The surface we are looking at is built from helices, and it belongs to an Acb2/Tad1 hairpin domain-containing protein from the Terrabacteria group. Our binder is a nanobody. Every structure and binding effect here is computed rather than measured, so any of them may be mistaken.

The target sequence is: MSKETIARNFTYHKPTDEQDSLYQSIRAKGRELAELIEDKCPGSREKSLAMTKLEECVMWANASVARNISEGDAS

The nanobody starts as: QVQLQESGGGLVQAGGSLRLSCAASGNIISISINGWYRQAPGKEREFVAGIARSGFTEYADSVKGRFTISRDNAKNTVYLQMNSLKPEDTAVYYCAVFIPDPEDKFYTYHYWGQGTQVTVSS

Computed backbone of the complex, before any changes:
């Protein structure tokens, strides 16, 4: 019935305008590269692997932004 | 929403060991990338250790050979084993869990623990 108590201890850091701009830029370029690979690369296990690695690339790039800008003085 | 519960911090003598745990609610560790970060007073938060979904690990140079990140997907928990502790390791340690949006894999939700204090006395 109730969602798990997952949300009660959630620590959320609202992005600054600067952080959000970077996340959106990284997201847009990641999607652009994903679309190129989807469109131009033949279907293969290598293509699937490339898509997976691109997702992780974006996740780590976003983490770099998140840790530096989420400093207490900046938020 | 994700809850992160950190434990295992405390006071320890130089040369000692501590094991930090970060238990996540829900079954989300297997789909995430995970990190441990630390912040000493007056300093910026710094990367300590990270683990990819594949299991590859990466460490800050200052902790290589002494710290080990691991996870237990069945217990939905990430660990940081800290050996050969030095006073310079004194900091608040934060667990981080980064999860892709199921509808847009290039959007990431960032979850941080509240931090656990590690104090290493000489």
């Amino acid at each position: 019935m109730s969602k798990e108590t997952i949300a009660r201890n959630f620590t959320y850091h609202k992005p600054t305008d600067e952080q959000d701009s970077l996340y959106q830029s990284i997201r847009a370029k990641g999607r652009e590269l994903a679309e190129l690979i989807e469109d131009k690369c033949p279907g293969s296990r290598e293509k699937s692997l490339a898509m997976t690695k691109l997702e992780e690339c974006v996740m780590w790039a976003n983490a770099s932004v998140a840790r530096n800008i989420s400093e207490g003085d900046a938020s | 929403q994700v809850q992160l519960q950190e434990s295992g911090g405390g006071l320890v003598q130089a040369g000692g060991s501590l094991r930090l745990s970060c238990a996540a609610s829900g079954n989300i560790i297997s789909i995430s990338i995970n990190g441990w970060y630390r912040q000493a007073p007056g300093k910026e938060r710094e990367f300590v250790a990270g683990i990819a979904r594949s299991g590859f690990t990466e460490y800050a140079d200052s902790v290589k050979g002494r710290f080990t990140i691991s996870r237990d997907n069945a217990k939905n928990t990430v660990y940081l084993q800290m050996n050969s502790l030095k006073p310079e390791d004194t900091a608040v340690y934060y667990c981080a869990v980064f999860i892709p949006d199921p509808e847009d894999k290039f959007y990431t939700y960032h979850y941080w623990g509240q931090g656990t204090q590690v104090t290493v006395s000489s």

Numbering runs sequentially along each chain, not by an antibody scheme. Mutations are always in the binder, and each trial is compared with the template, the best design so far.

## Trial 1: positions 105 and 106

In CDR3, we change lysine 105 to arginine and phenylalanine 106 to asparagine. The starting design has no reliable placement on the target, so their contacts are unknown. If this pair is tested, it should come out behind the template. The variant cannot be placed either, leaving no structural explanation.

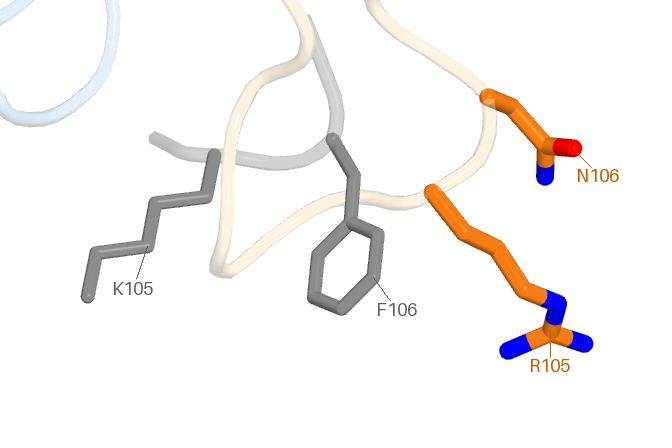
Lysine 105 to arginine and phenylalanine 106 to asparagine, overlaid with no target residue nearby; throughout, old side chains are gray, new ones orange and target residues blue. The close-ups each come from a single predicted structure, whose polar contacts are dashed; the text counts only contacts that most of the models share.

## Trial 2: position 50

In CDR2, we change glycine 50, whose contacts are unknown, to asparagine. Predicted binding goes down. This adds a polar side chain where there was none, but no dependable complex shows what it meets.

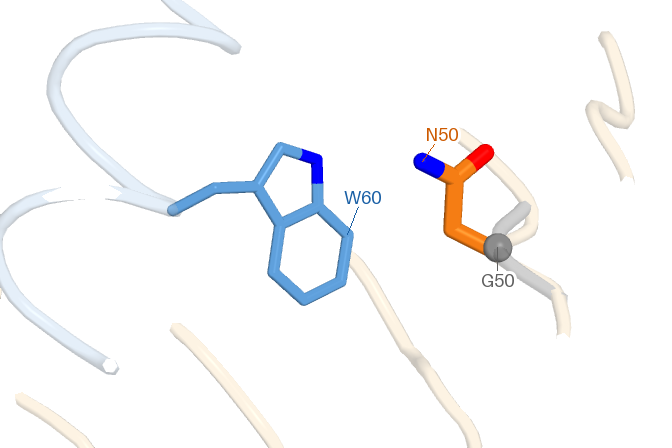
Glycine 50 to asparagine, overlaid beside the target's Trp60.

## Trial 3: position 50

From the same unplaced template, we try glycine 50 to leucine. This binder is predicted to underperform the template, and its position stays uncertain. With polar and greasy replacements both losing, perhaps room is tight here.

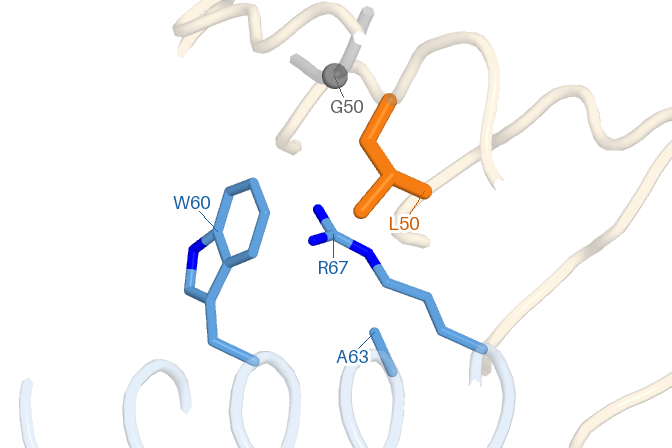
Glycine 50 to leucine, with the target's Trp60, Ala63 and Arg67.

## Trial 4: position 106

Next is phenylalanine 106 to lysine, still without known contacts. When you put this in, predicted affinity falls. An aromatic ring has become a flexible, charged chain, but no trustworthy structure tells us why that matters.

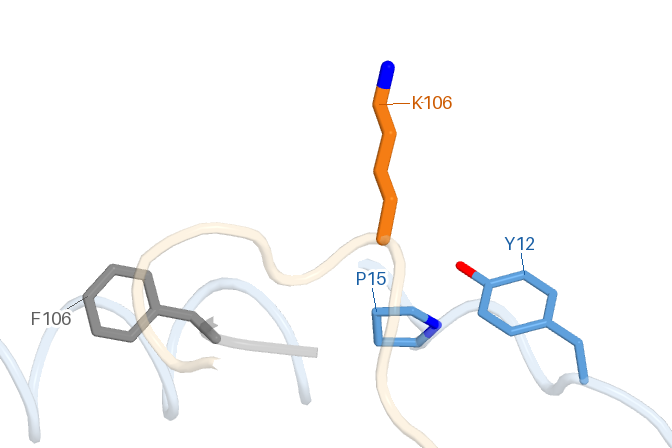
Phenylalanine 106 to lysine, overlaid near the target's Tyr12 and Pro15.

## Trial 5: position 33

In CDR1, we change isoleucine 33, its partners also unknown, to lysine. The complex is expected to form less readily. The model remains unsettled, so we can only suspect that charge is unwelcome here.

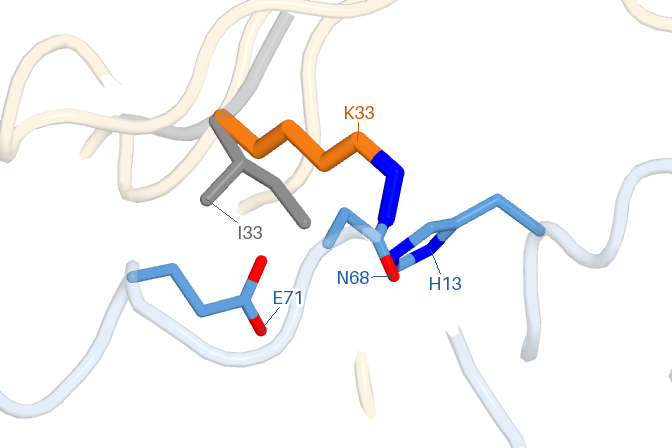
Isoleucine 33 to lysine, overlaid near the target's His13, Asn68 and Glu71.

## Trial 6: position 108

Back in CDR3, we change threonine 108, with no established contacts, to isoleucine. Against the template, this variant wins on predicted affinity. Now we have a credible complex, with Ile108 resting on the target's Val58, Met59 and Asn62. Isoleucine keeps threonine's branching but drops the hydroxyl, which probably suits this largely greasy patch. This becomes the template.

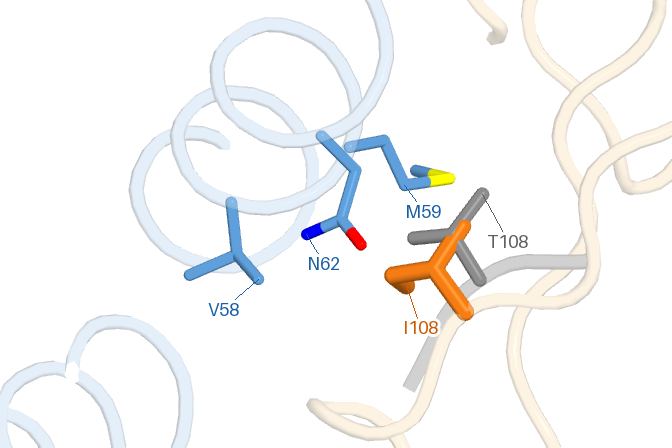
Threonine 108 to isoleucine, with the target's Val58, Met59 and Asn62.

## Trial 7: positions 98 and 106

We combine phenylalanine 98 to tryptophan with phenylalanine 106 to tyrosine. Phe98 lies on the target's Ala63 and Ala66, while Phe106 nestles among its Arg27, Gly30, Arg31, Ala34, Leu54, Glu55 and Val58. This pair should come out behind the template. The binder's placement becomes uncertain; both rings grow and gain a polar group, and either might spoil a close fit.

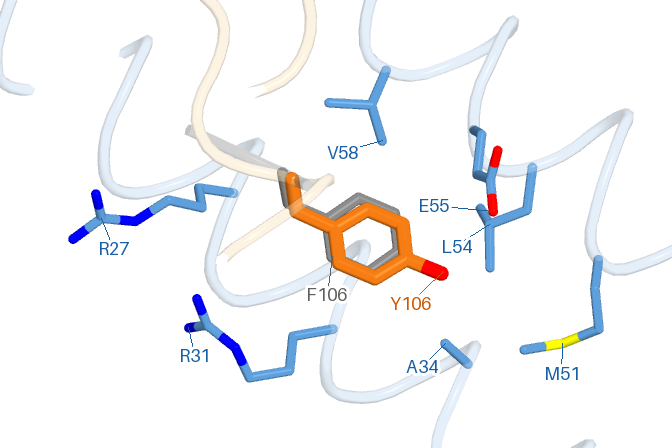
Phenylalanine 106 to tyrosine, amid target residues including Arg27, Ala34, Leu54 and Val58.

## Trial 8: position 110

Now consider histidine 110 to lysine. The histidine touches the target's Tyr23, Asn62 and Ala66, and hydrogen-bonds to Asn62. If you make this mutation, predicted binding drops sharply. No reliable complex remains, suggesting that lysine cannot simply stand in for the ring in this template.

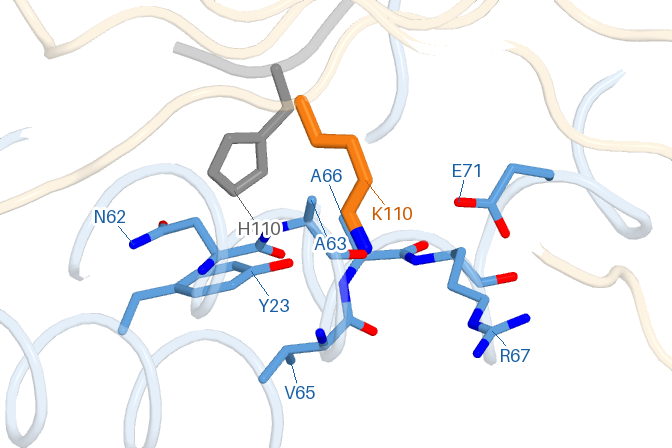
Histidine 110 to lysine, laid onto the template's pose near the target's Tyr23, Asn62 and Ala66.

## Trial 9: positions 106 and 107

We change phenylalanine 106 to proline and tyrosine 107 to glutamate. Phe106 fills the hollow around the target's Ala34 and Leu54, and Tyr107 leans on its Arg27. This binder is predicted to underperform the template badly. It has no convincing placement. Losing both rings probably costs packing, and proline may distort the loop, though we cannot separate these effects.

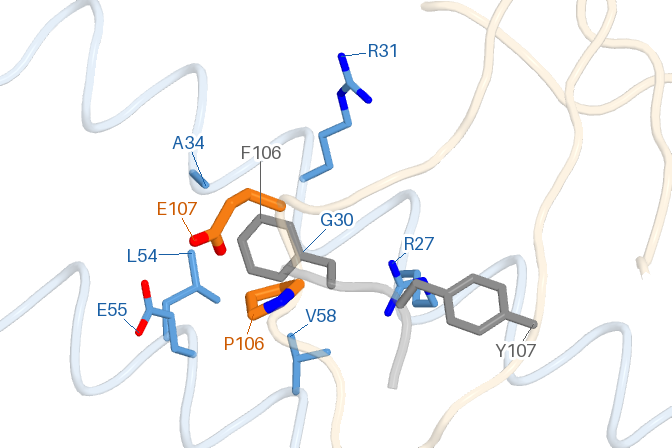
Phenylalanine 106 to proline and tyrosine 107 to glutamate, with target residues including Arg27, Arg31 and Leu54.

## Trial 10: positions 50 and 98

We pair glycine 50 to threonine with phenylalanine 98 to tyrosine. Gly50 just grazes the target's Trp60, and Phe98 covers its Ala63 and Ala66. With both in, predicted affinity falls steeply. The complex is no longer well defined. Crowding near the tryptophan or a hydroxyl beside the alanines could be responsible.

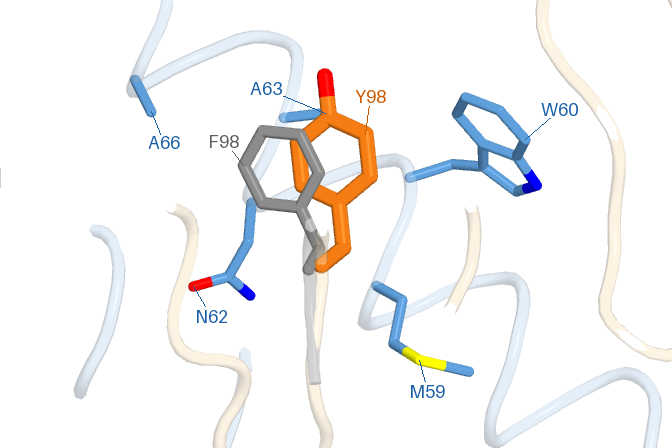
Phenylalanine 98 to tyrosine, laid onto the template's pose near the target's Ala63 and Ala66.

## Trial 11: positions 109 and 110

Here we take tyrosine 109 to arginine together with histidine 110 to lysine. Tyr109 has no lasting target contact, while His110 meets the target's Tyr23, Asn62 and Ala66. The complex is expected to form more readily, and we carry both mutations forward.

Lys110 keeps the packing on Tyr23 and Asn62 and the hydrogen bond to Asn62. Elsewhere, the binder's Asp104 gains a salt bridge to the target's Arg27. Remember that this lysine fared badly alone. Arg109 makes no steady contact either, so it may help indirectly, by changing how the loop sits.

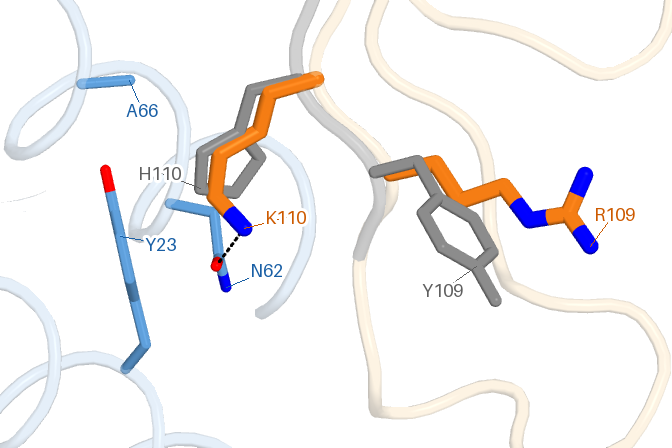
Tyrosine 109 to arginine and histidine 110 to lysine, with the target's Tyr23, Asn62 and Ala66.

## Trial 12: positions 33 and 98

We change isoleucine 33 to phenylalanine and phenylalanine 98 to tyrosine. Ile33 sits against the target's Glu56, Met59 and Trp60, and Phe98 against its Ala63 and Ala66. Against the template, this variant loses heavily on predicted affinity. We cannot place it with confidence, and either larger side chain might crowd the helix.

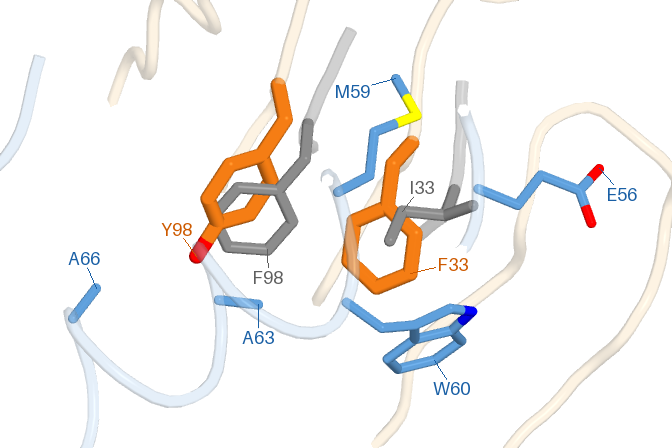
Isoleucine 33 to phenylalanine and phenylalanine 98 to tyrosine, with target residues including Met59, Trp60 and Ala63.

## Trial 13: position 105

Next comes lysine 105 to glycine. The lysine lies along the target's Glu55 and forms a salt bridge with it. If tested, this should come out far behind the template. No dependable complex survives. Glycine removes the charge pair and may also loosen the loop.

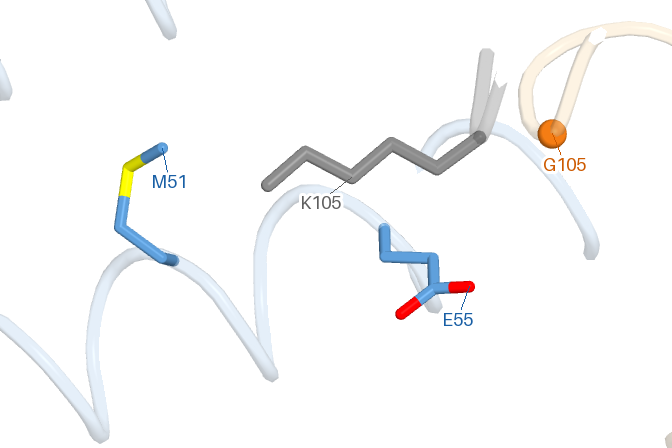
Lysine 105 to glycine, with the target's Met51 and Glu55.

## Trial 14: position 105

Now we try lysine 105 to serine, at that same salt bridge to the target's Glu55. Predicted binding goes down a long way. Serine still touches Glu55, but the bridge is gone, as is a backbone hydrogen bond between the binder's Arg45 and the target's Arg67. Together with glycine, this suggests that the positive charge matters.

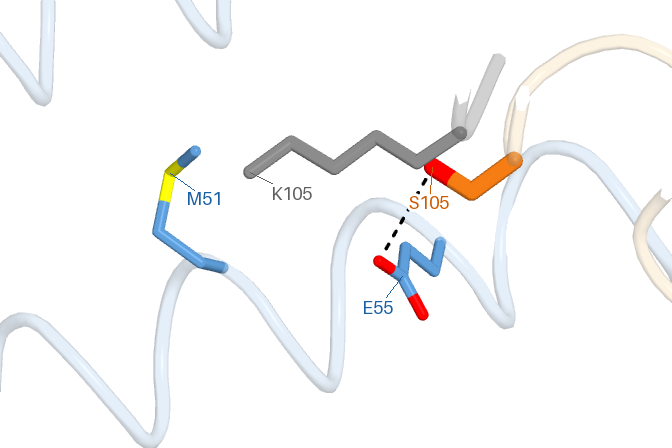
Lysine 105 to serine, with the target's Met51 and Glu55.

## Trial 15: position 33

We change isoleucine 33, which touches the target's Glu56, Met59 and Trp60, to leucine. This binder is predicted to outbind the template, and replaces it.

Leu33 keeps Met59 and Trp60 but leaves Glu56, and the binder's Phe47 now reaches Trp60 too. The binder's Arg53 gives up its packing on Met59 and a backbone hydrogen bond to Glu56. Moving the side chain's branch point may allow a better fit around the tryptophan, outweighing those losses.

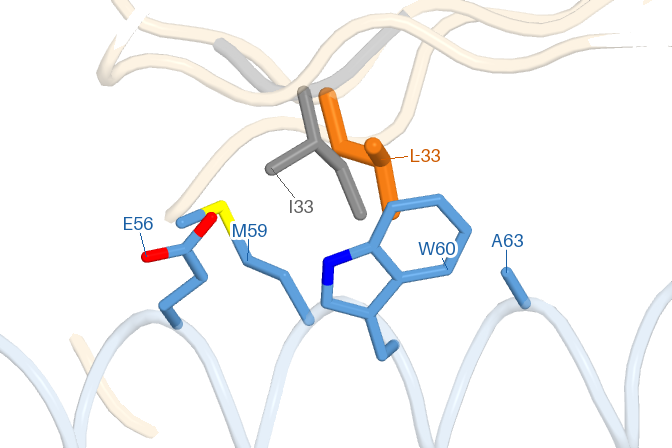
Isoleucine 33 to leucine, with the target's Glu56, Met59, Trp60 and Ala63.

## Trial 16: positions 56 and 99

We combine phenylalanine 56 to glycine, in CDR2, with isoleucine 99 to leucine, in CDR3. Neither residue consistently touches the target. When you put these in, predicted affinity rises, so both join the template. The replacements make no steady contact either, so the interface does not explain the gain, and neither can take the credit alone.

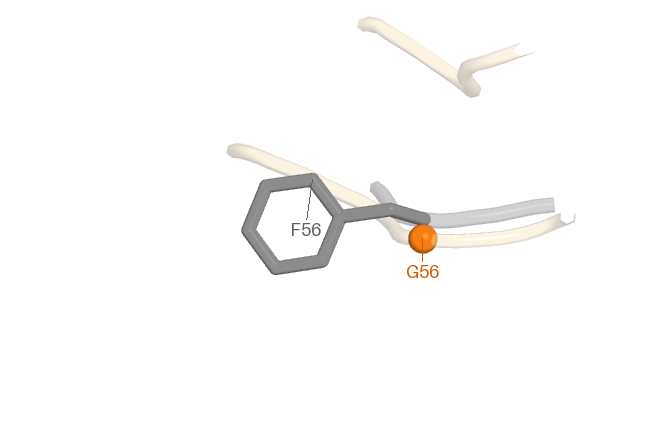
Phenylalanine 56 to glycine, with no target residue close enough to draw.

## Trial 17: positions 98 and 106

We change phenylalanine 98 to leucine and phenylalanine 106 to leucine. Phe98 now rests on the target's Ala63, and Phe106 still occupies the hollow by its Ala34 and Leu54. The complex is expected to form much less readily. Its arrangement becomes uncertain. Leucine is still greasy, so ring size or shape probably matters at one or both sites.

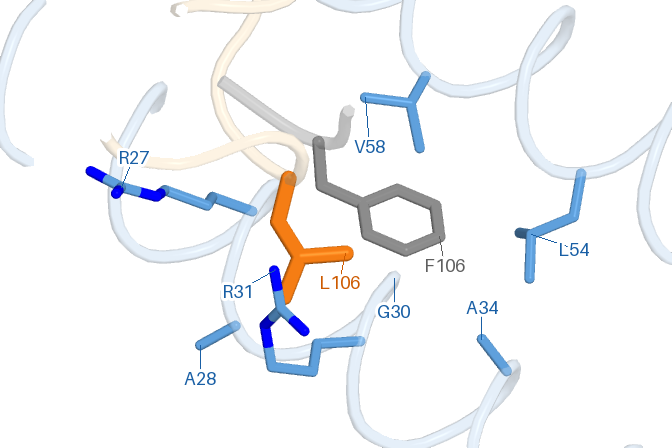
Phenylalanine 106 to leucine, laid onto the template's pose near the target's Arg27, Ala34, Leu54 and Val58.

## Trial 18: positions 98 and 105

We pair phenylalanine 98 to tyrosine with lysine 105 to tyrosine. Phe98 contacts the target's Ala63, and Lys105 bridges to its Glu55. This variant loses on predicted affinity by a wide margin. It has no secure placement. Losing the charge fits our earlier results, though the hydroxyl at 98 may contribute.

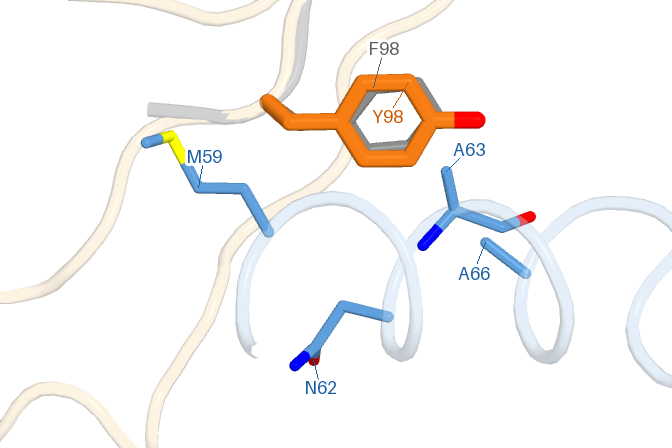
Phenylalanine 98 to tyrosine, laid onto the template's pose near the target's Met59, Asn62, Ala63 and Ala66.

## What this target wants

The best design is the template from trial 16, carrying Leu33, Gly56, Leu99, Ile108, Arg109 and Lys110. It is predicted to bind far better than the start, with moderate confidence in the interface.

Its sequence is: QVQLQESGGGLVQAGGSLRLSCAASGNIISISLNGWYRQAPGKEREFVAGIARSGGTEYADSVKGRFTISRDNAKNTVYLQMNSLKPEDTAVYYCAVFLPDPEDKFYIRKYWGQGTQVTVSS

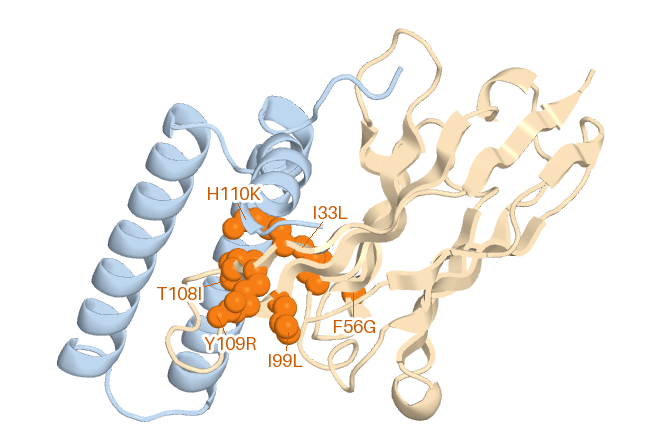
The whole final complex, with the target pale blue, the binder pale orange and side chains that differ from the start as orange spheres.

The predictions favor a greasy core against the target's helices. That means the binder's Ile108 on Val58 and Met59, its Leu33 on Met59 and Trp60, its Phe98 on Ala63, and its Phe106 in the hollow by Ala34 and Leu54.

Around that core, they favor matching polar groups. The binder's Lys105 and Arg53 pair with the target's Glu55, and its Asp104 with Arg27 and Arg31. Its Lys110 hydrogen-bonds to the target's Asn62, but is favored only alongside Arg109. The framework contributes too, with Phe47 on the target's Trp60 and Trp112 on its Ala66 and Arg67.

The predictions argue against removing the positive charge at binder position 105, putting lysine at 33, or adding a side chain at 50. They also favor leaving Phe98 and Phe106 alone: every variant that replaces either does worse, although most carry a second mutation that may share the blame.